The target is a DUF1311 domain-containing protein from Paracoccaceae.

Target sequence: MRRLLLAATMASVGAAAQAQTVDFDPAVAQSCLDRGDAGACIGLAADHCMLVTPGGGSTAGMGFCLRAELDWWDAALNTAYRQMVAQARRIDASEGGTPDRPSDIEALRAMQRAWIAYRDATCSYEELQWWGGTGAHGAGLSCRLQLTAAQTLRLRAMIYHE

Starting minibinder sequence: MKLRDIFNRPDASAEEVVEVLRENGFKVIEIKIVKEKGRYFYHYYKPDGTYLETLMPFRITPEEALKKKIEGVKIVK

Predicted complex (target, then binder):
């Protein structure tokens, strides 16, 4: 049913023009990470969102909750990547005299570019398994959430601390 | 099992889907099967008769999707 056809119809028009509000609480993810549970924390805030948001058990509601945690991890990934760039530049500066050592910053950039391509292809392939079905969007979001969170944790684990 | 795990199972049986829904506090009493343009859609309904969810199993027949009886759930069509 097309719900956004100029509001000429009724009933099922609930979908697209309005921002869908979900009860997403990033503290659910952050508290889990603070306890050291690492990869077990991935998806936890979205799962909580689905249980507490009205309509969160529907395909649409699950999708909005997945998007919310994905956006949170995407911001975390960007922060972790910037920290890795700064670290890679420091390593290159300190290793400038080491014969035949590959550039640390160029290797970091190559890894991240390859990861982006892998994520996009993998998640497109998982969407394809639902082709024409109502689960395709949710499958893509779930895939992106998992891979983005995992990459964030991978980068964090490589960051040196003083 | 989490609700989002449904998205990893386009081949899930209706019994498996109902199990995940029930484990997460969602009650299902009926599944209506509708064939549209060569595809099967599974409409899951709550005890109050309102619509809960629609899934289309990927690459399985309705016979395969409903291979196990689902306690407390009426199958329509």
């Amino acid at each position: 049913m097309r719900r956004l056809l100029l509001a000429a119809t009724m009933a099922s028009v609930g979908a697209a023009a309005q921002a869908q509000t979900v009860d997403f609480d990033p503290a659910v993810a952050q508290s889990c990470l603070d306890r050291g549970d690492a990869g077990a924390c991935i998806g936890l805030a979205a799962d909580h969102c689905m249980l507490v948001t009205p309509g969160g058990g529907s395909t649409a509601g699950m999708g909005f909750c997945l998007r919310a945690e994905l956006d949170w991890w995407d911001a975390a990934l960007n922060t972790a990547y910037r920290q890795m760039v700064a670290q890679a530049r420091r390593i290159d500066a300190s290793e400038g005299g080491t014969p035949d050592r590959p550039s640390d910053i160029e290797a970091l950039r190559a890894m991240q570019r390859a990861w982006i391509a892998y994520r996009d292809a993998t998640c497109s392939y998982e969407e394809l398994q639902w082709w024409g079905g109502t689960g395709a969007h949710g499958a893509g979001l779930s895939c992106r959430l998992q891979l983005t969170a995992a990459q964030t944790l991978r980068l964090r684990a490589m960051i040196y601390h003083e | 099992m989490k609700l989002r795990d449904i998205f990893n199972r386009p081949d899930a049986s209706a019994e498996e889907v109902v199990e995940v829904l029930r484990e997460n506090g969602f009650k299902v009493i009926e599944i209506k099967i509708v064939k549209e343009k060569g595809r099967y859609f599974y409409h899951y309904y709550k005890p109050d008769g309102t619509y809960l969810e629609t899934l289309m199993p990927f690459r399985i027949t309705p016979e395969e999707a409903l291979k196990k009886k689902i306690e407390g759930v009426k199958i329509v069509k």

All structures and effects on binding described here are computed predictions, not laboratory measurements.

## Variant 1: F26H+R39A

F26H+R39A ranks lower than the starting design, which remains the incumbent. In that design, the binder's loop residue Phe26 rests against target Gly57, and Arg39, on its second strand, hydrogen-bonds to the backbone of target Gly132. Histidine is more polar than phenylalanine, and alanine cannot make the side-chain bond. The variant has no reliable placement on the target, and either replacement could be responsible.

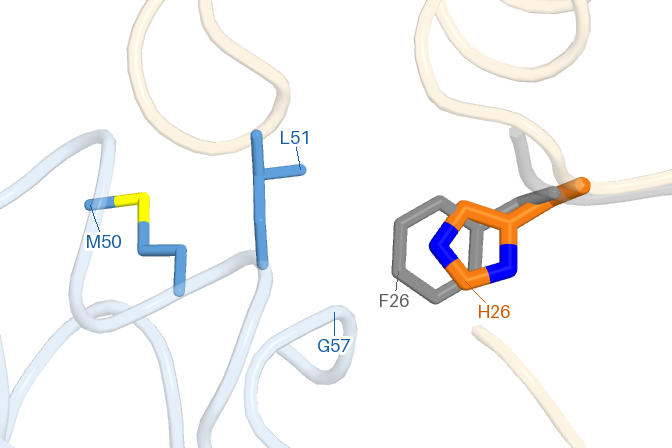
F26H overlaid on the earlier pose near target Met50, Leu51 and Gly57, with the old side chain gray, the new one orange and target residues blue. In every panel, a dashed line is a polar contact in that particular model; the text counts only contacts that most of the models share.

## Variant 2: R4A+F58Y

R4A+F58Y is expected to hurt binding. Arg4, in the binder's first helix, forms a salt bridge with target Asp47, hydrogen-bonds to the Ile42 backbone and packs against Gly43, Asp47, Met50 and Leu66. Binder Phe58, in a loop, touches target Gln129. The model cannot dock the variant confidently. Losing arginine's charge and reach is a plausible cause, though the accompanying tyrosine prevents a firm attribution.

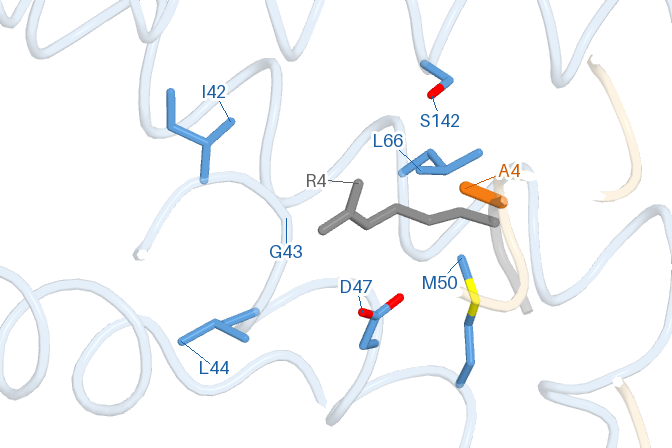
R4A beside target Ile42, Gly43, Asp47, Met50 and Leu66.

## Variant 3: A14P+E36K

A14P+E36K comes out far ahead in the prediction and becomes the incumbent. Position 14, in the binder's second helix, has no stable target contact before or after. On the first strand, Glu36 also has none, but Lys36 lies against target Gly132.

The pose shifts as well. Binder Phe7 gains packing on target Trp130, and binder Phe41 on Gly132 and Gly133. Binder Lys2 loses its packing on Asp47, while binder Glu53 gives up contacts with Ser58 and the Thr59 backbone. The gain may come from better seating against the target's glycine-rich loop, but neither replacement is tested alone.

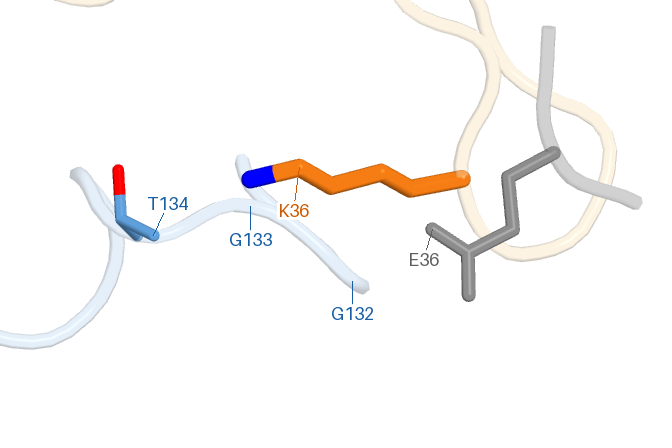
E36K near target Gly132, Gly133 and Thr134, with the old binder overlaid on the new pose.

## Variant 4: F41Y

The predicted effect of F41Y is negative, so Phe41 stays. On the binder's second strand, this ring covers target Gly132 and Gly133. Tyrosine keeps that packing and adds hydrogen bonds to the backbone of Trp131 and Gly133, so the contacts alone do not explain the result. Perhaps the bonds fail to repay the cost of stripping water from the hydroxyl.

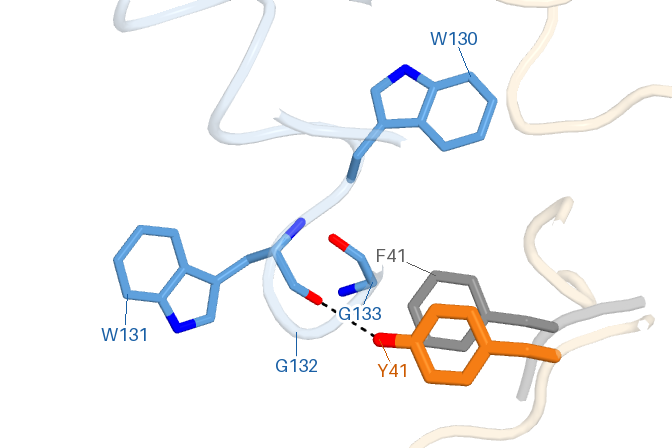
F41Y beside target Trp130, Trp131, Gly132 and Gly133.

## Variant 5: E53T+T54V

With E53T+T54V, the modelled interaction gets much weaker and no dependable pose emerges. In the incumbent, Glu53 on the binder's third strand packs against target Gly133 and Thr134. It hydrogen-bonds to the Thr134 side chain and the backbone of Thr134 and Gly135, while its own backbone bonds to Thr59. Binder Thr54 only grazes target Trp130. Threonine at 53 is probably too short to sustain this network, although Val54 may contribute.

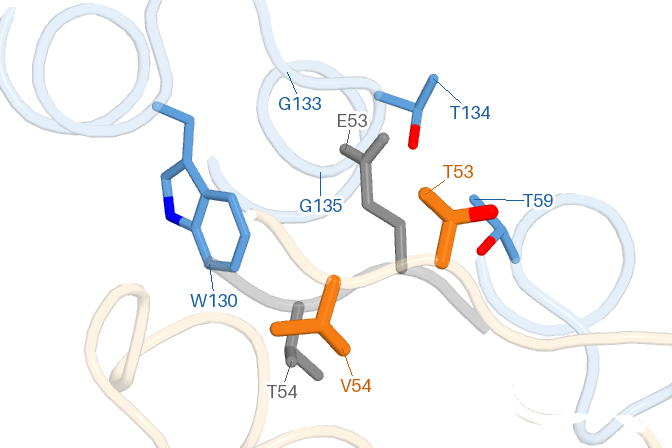
E53T+T54V near target Thr59, Trp130, Thr134 and Gly135.

## Variant 6: K46Q+E53G

K46Q+E53G ranks far lower, and its position on the target is uncertain. Lys46, on the binder's second strand, only brushes target Gly57 and Ser58. Glycine at 53 removes the whole side chain that bonds to target Thr134 and Gly135, and it may loosen the strand. That seems the likelier cause, though the pair does not isolate it.

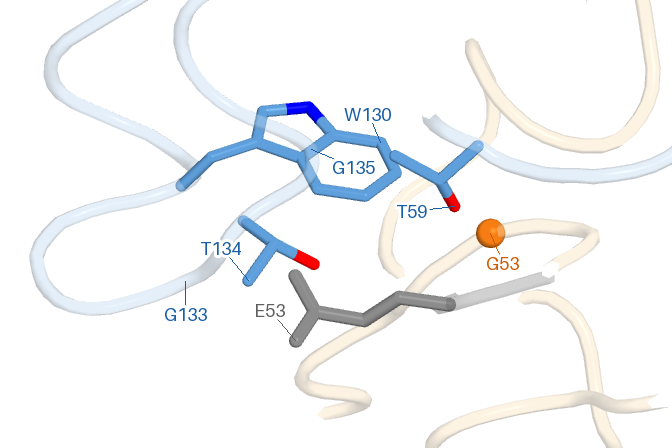
E53G overlaid on the earlier pose near target Thr59, Gly133, Thr134 and Gly135.

## Variant 7: L3Y

L3Y is expected to hurt binding substantially. Leu3, in the binder's first helix, nestles against target Met50 and Met62, a natural pairing of aliphatic and sulfur-containing hydrophobic groups. With tyrosine, the model finds no convincing arrangement of the complex. A rigid, larger ring with a polar tip may fit this patch poorly.

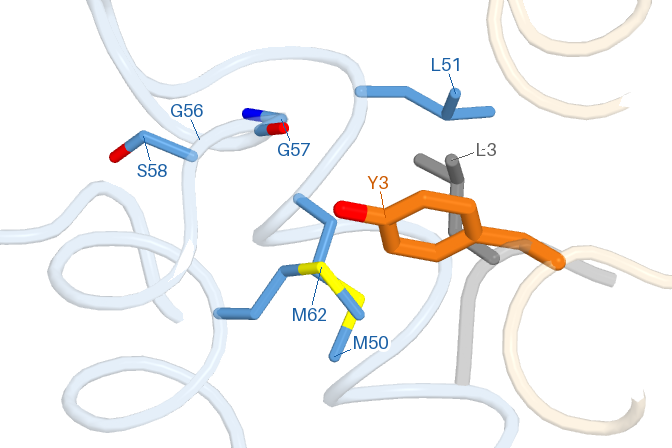
L3Y overlaid on the earlier pose near target Met50, Leu51 and Met62.

## Variant 8: N24L+K36W

N24L+K36W falls far behind in the prediction. Asn24, in the binder's second helix, touches target Leu51, and binder Lys36 lies against target Gly132. Both replacements put hydrophobic groups where polar ones sit, and tryptophan adds considerable bulk beside the target loop. Without a trustworthy pose for the variant, their effects cannot be separated.

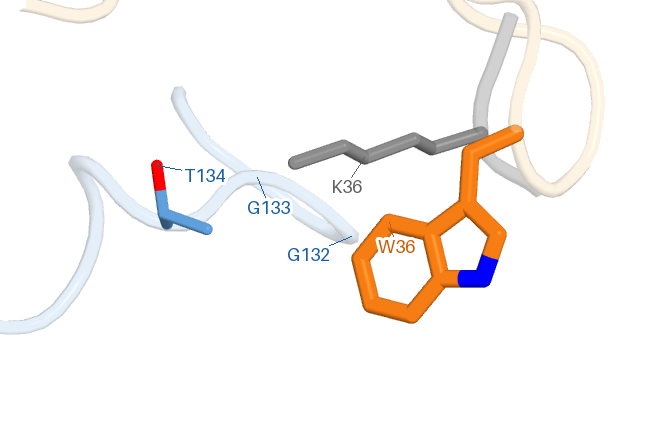
K36W overlaid on the earlier pose near target Gly132, Gly133 and Thr134.

## Variant 9: K36R+K37R

K36R+K37R ranks below the incumbent. Binder Arg36 hydrogen-bonds to the backbone of target Gly132, where lysine packs against it. In the adjoining binder loop, Lys37 lies along target Trp131 and Gly132, but Arg37 holds no lasting contact. Both charges are preserved, which suggests that side-chain shape matters at one or both positions.

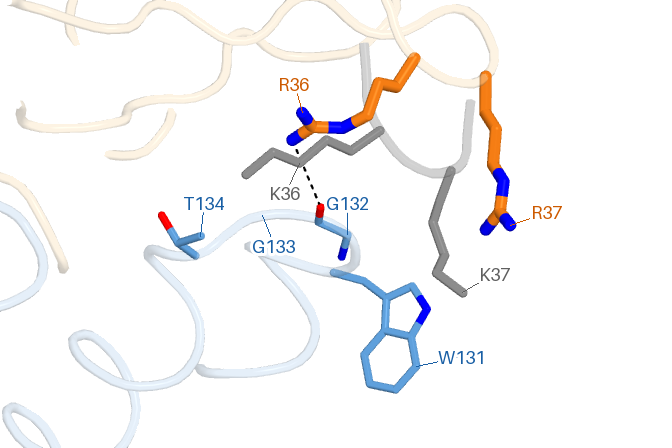
K36R+K37R beside target Trp131, Gly132 and Gly133.

## Variant 10: F7W

F7W has a strongly negative predicted effect. Phe7, in the binder's first helix, sits among target Met62, Leu66, Trp130, Gly135, Gly138, Ala139 and Ser142, with its backbone hydrogen-bonded to Trp130. Tryptophan keeps most of this packing but loses Leu66 and the hydrogen bond, while binder Lys2 gains packing on Asp47. The small target residues seem to form a recess that suits a single ring better than a fused pair.

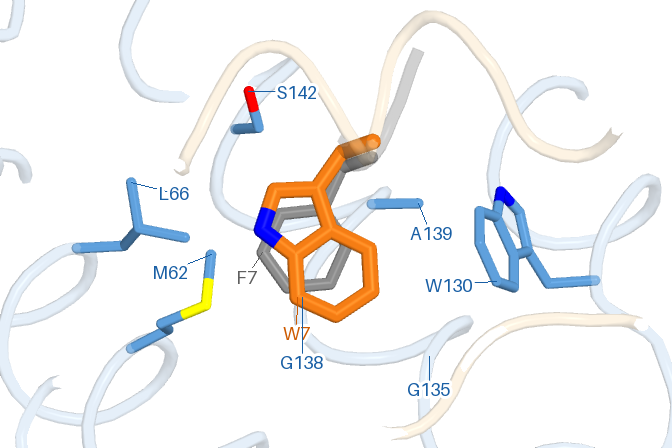
F7W among target Met62, Leu66, Trp130, Gly138 and Ser142.

## Variant 11: L52W+E53L

The modelled interaction becomes far weaker with L52W+E53L, and no well-defined pose remains. Binder Leu52, on the third strand, packs against target Ser58, where tryptophan would demand more room. Leucine at 53 cannot make glutamate's side-chain hydrogen bonds to target Thr134 and Gly135. Every variant lacking Glu53 so far fares badly, although each carries a second replacement.

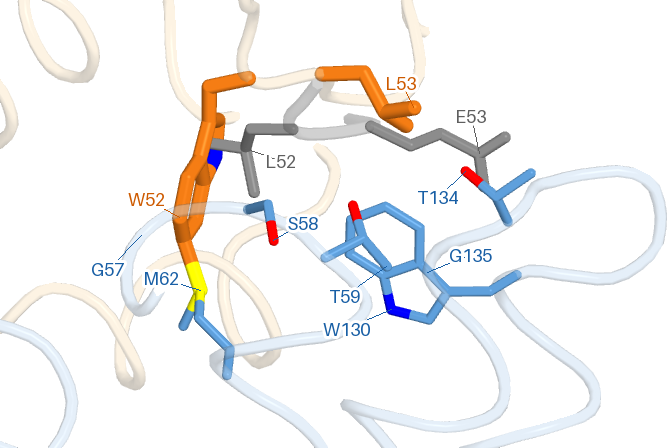
L52W+E53L near target Ser58, Thr59, Thr134 and Gly135.

## Variant 12: L3Q+K46S

L3Q+K46S comes out well behind in the prediction, with its docking unresolved. Glutamine brings a polar amide to the binder position that faces target Met50 and Met62. Serine at 46 shortens a side chain that has only glancing contact with target Gly57 and Ser58. Read alongside L3Y, this suggests a preference for a compact hydrophobic residue at 3, though Ser46 may share the cost.

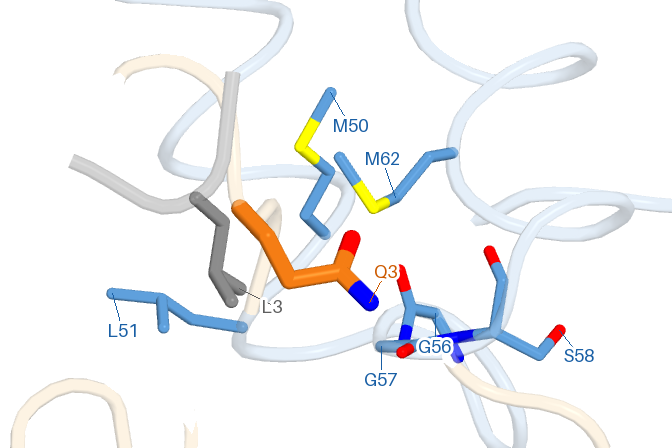
L3Q overlaid on the earlier pose near target Met50, Leu51 and Met62.

## Variant 13: F7Y

F7Y is expected to help binding and is carried forward into the new incumbent. Binder Tyr7 keeps phenylalanine's packing on target Met62, Trp130, Gly138, Ala139 and Ser142, but loses Leu66, Gly135 and the backbone hydrogen bond to Trp130. No new bond appears, so the contacts leave the gain unexplained. Tryptophan also loses Leu66 and that bond, which suggests that ring size or shape distinguishes the two outcomes.

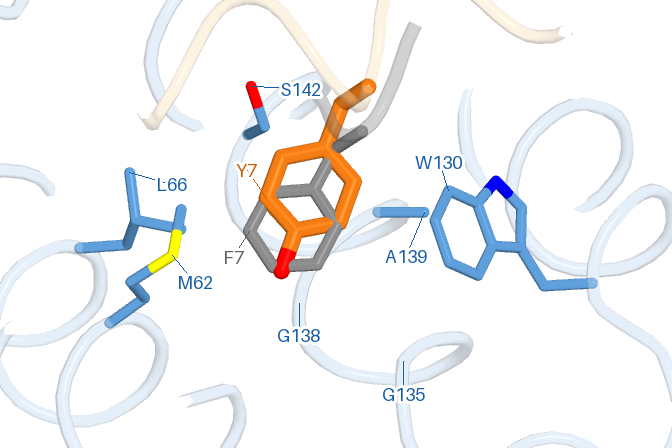
F7Y among target Met62, Leu66, Trp130, Gly138 and Ser142.

## Variant 14: L52S+L66S

L52S+L66S ranks much lower than the new incumbent and cannot be placed with confidence. Serine at 52 removes most of the side chain that packs against target Ser58. The binder's own Leu66, in its third helix, has no persistent target contact, so any effect there is probably indirect, perhaps through the binder's fold.

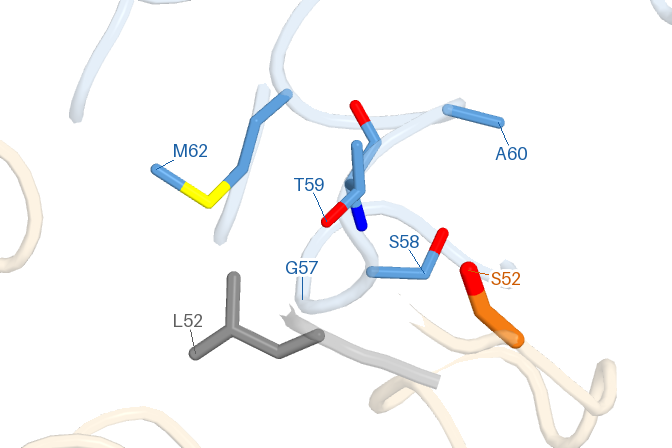
L52S overlaid on the earlier pose near target Gly57, Ser58, Thr59 and Met62.

## Variant 15: L52S

On its own, L52S again has a large negative predicted effect, and the pose is again uncertain. The previous result therefore does not require the replacement at 66. Although binder Leu52 packs only on target Ser58, its hydrophobic bulk may also steady the strand that presents Glu53 to the target.

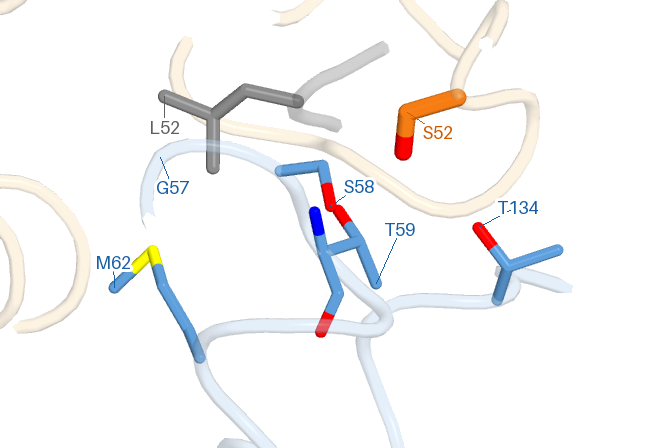
L52S overlaid on the earlier pose beside target Ser58, Thr59 and Thr134.

## Variant 16: R4F

R4F makes the modelled interaction much weaker. Binder Phe4 still packs on target Gly43 and Leu66, reaches Leu145 and Gln146, and bonds to Asp47 through its backbone. However, arginine's salt bridge to Asp47 and hydrogen bond to the Ile42 backbone disappear.

Nearby, binder Lys2 trades its own Asp47 salt bridge for packing, and binder Leu3 and Ile6 leave Met62. Leu3 gains a backbone bond to Asp47, and Tyr7 touches target Leu66. The new contacts apparently cannot make up for the lost charge pairing and Met62 packing.

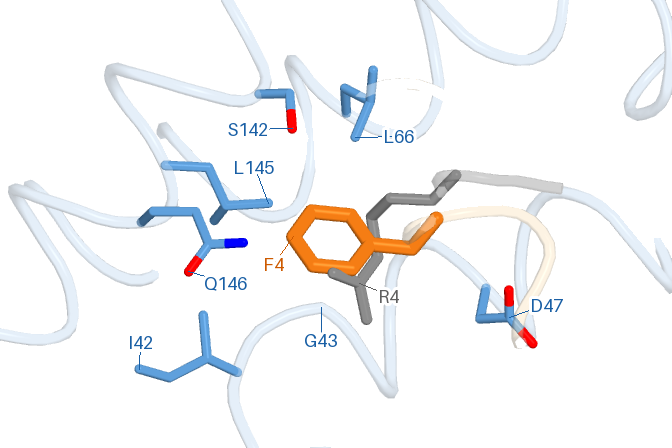
R4F near target Ile42, Asp47, Leu66, Leu145 and Gln146.

## Variant 17: A12L

A12L comes out behind in the prediction. Neither alanine nor leucine at this binder loop position keeps a contact with the target, and elsewhere binder Lys2 gains packing on target Asp47. The contacts offer no explanation, though a larger side chain could disturb the loop after the first helix.

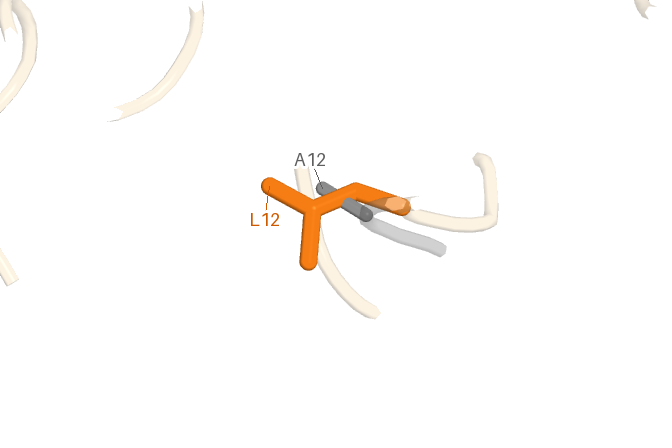
A12L, with no target residue close enough to be drawn.

## Variant 18: L52S+M56L

L52S+M56L is expected to hurt binding considerably. This time binder Ser52 can be placed, and it hydrogen-bonds to the backbone of target Gly57 instead of packing on Ser58. Binder loop position 56 has no regular target contact with either residue. Binder Arg4 gains target Met50 and Tyr7 gains Leu66, but Lys2 loses its Asp47 salt bridge. As with the other Ser52 variants, a small polar group seems a poor substitute for leucine.

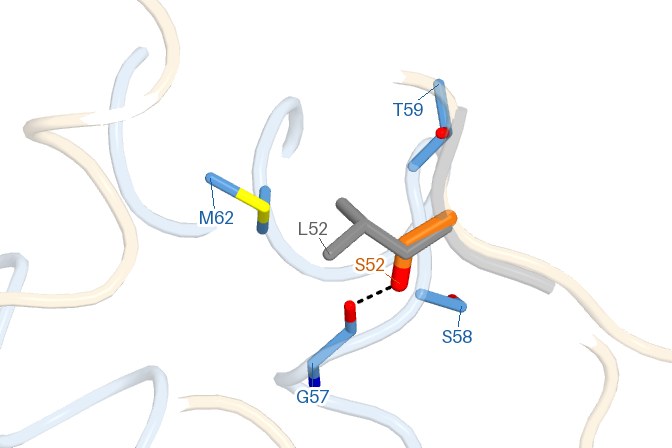
L52S beside target Gly57, Ser58, Thr59 and Met62.

## Variant 19: N8R+K46L

N8R+K46L ranks lower and is not kept. In the binder's first helix, Arg8 reaches target Ser142 and Gln146, whereas Asn8 has no steady partner. Binder Leu46 packs on target Gly57, where lysine only skims Gly55, Gly57 and Ser58.

Binder Leu3 gains target Leu51, Arg4 adds a backbone bond to Asp47, and Tyr7 hydrogen-bonds to Thr59. However, Lys2 loses its Asp47 salt bridge, Arg4 leaves Leu66, and Tyr7 leaves Ser142. The added contacts may come at the expense of the helix's seating, though neither replacement is isolated.

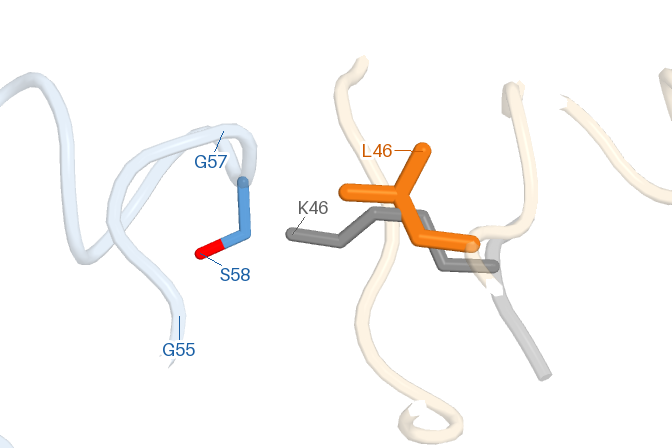
K46L near target Gly55, Gly57 and Ser58.

## The final design and what the target wants

The best design carries A14P+E36K+F7Y. It ranks far higher than the start, and its predicted interface is confident.

Final sequence: MKLRDIYNRPDASPEEVVEVLRENGFKVIEIKIVKKKGRYFYHYYKPDGTYLETLMPFRITPEEALKKKIEGVKIVK

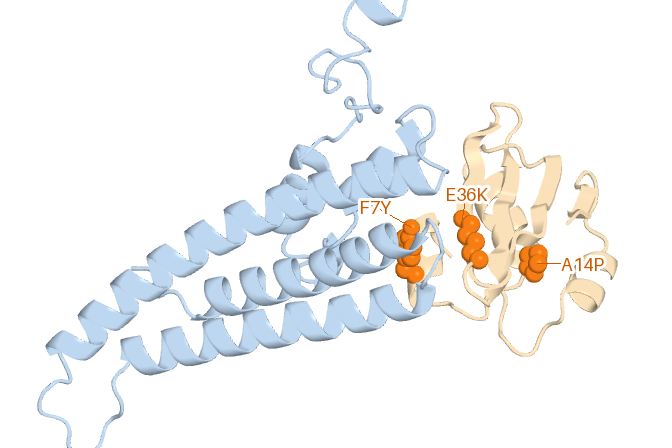
The final complex, with the target pale blue, the binder pale orange and side chains that differ from the start shown as orange spheres.

Along the binder's first helix, the predictions favor positive charge facing target Asp47, supplied by Lys2 and Arg4, with arginine also reaching the Ile42 backbone. They favor a compact hydrophobic Leu3 against target Met50 and Met62, the latter also covered by binder Ile6. Position 7 suits a single aromatic ring in the recess around target Trp130 and Gly138, with tyrosine ahead of phenylalanine and tryptophan far behind.

At the target loop spanning Trp131 to Thr134, the predictions favor a plain Phe41 ring over the glycines and, on evidence from paired replacements, Lys36, Lys37 and a hydrogen-bonding Glu53. Leu52 is preferred against target Ser58. Pro14 is retained, but its own contribution is unknown.

The predictions argue against removing the charge at 4, placing polar groups at 3, oversizing the ring at 7, shrinking 52 or giving up the carboxylate at 53. Extra hydrogen bonds or packing are not enough in themselves, since several variants gain them and still rank lower.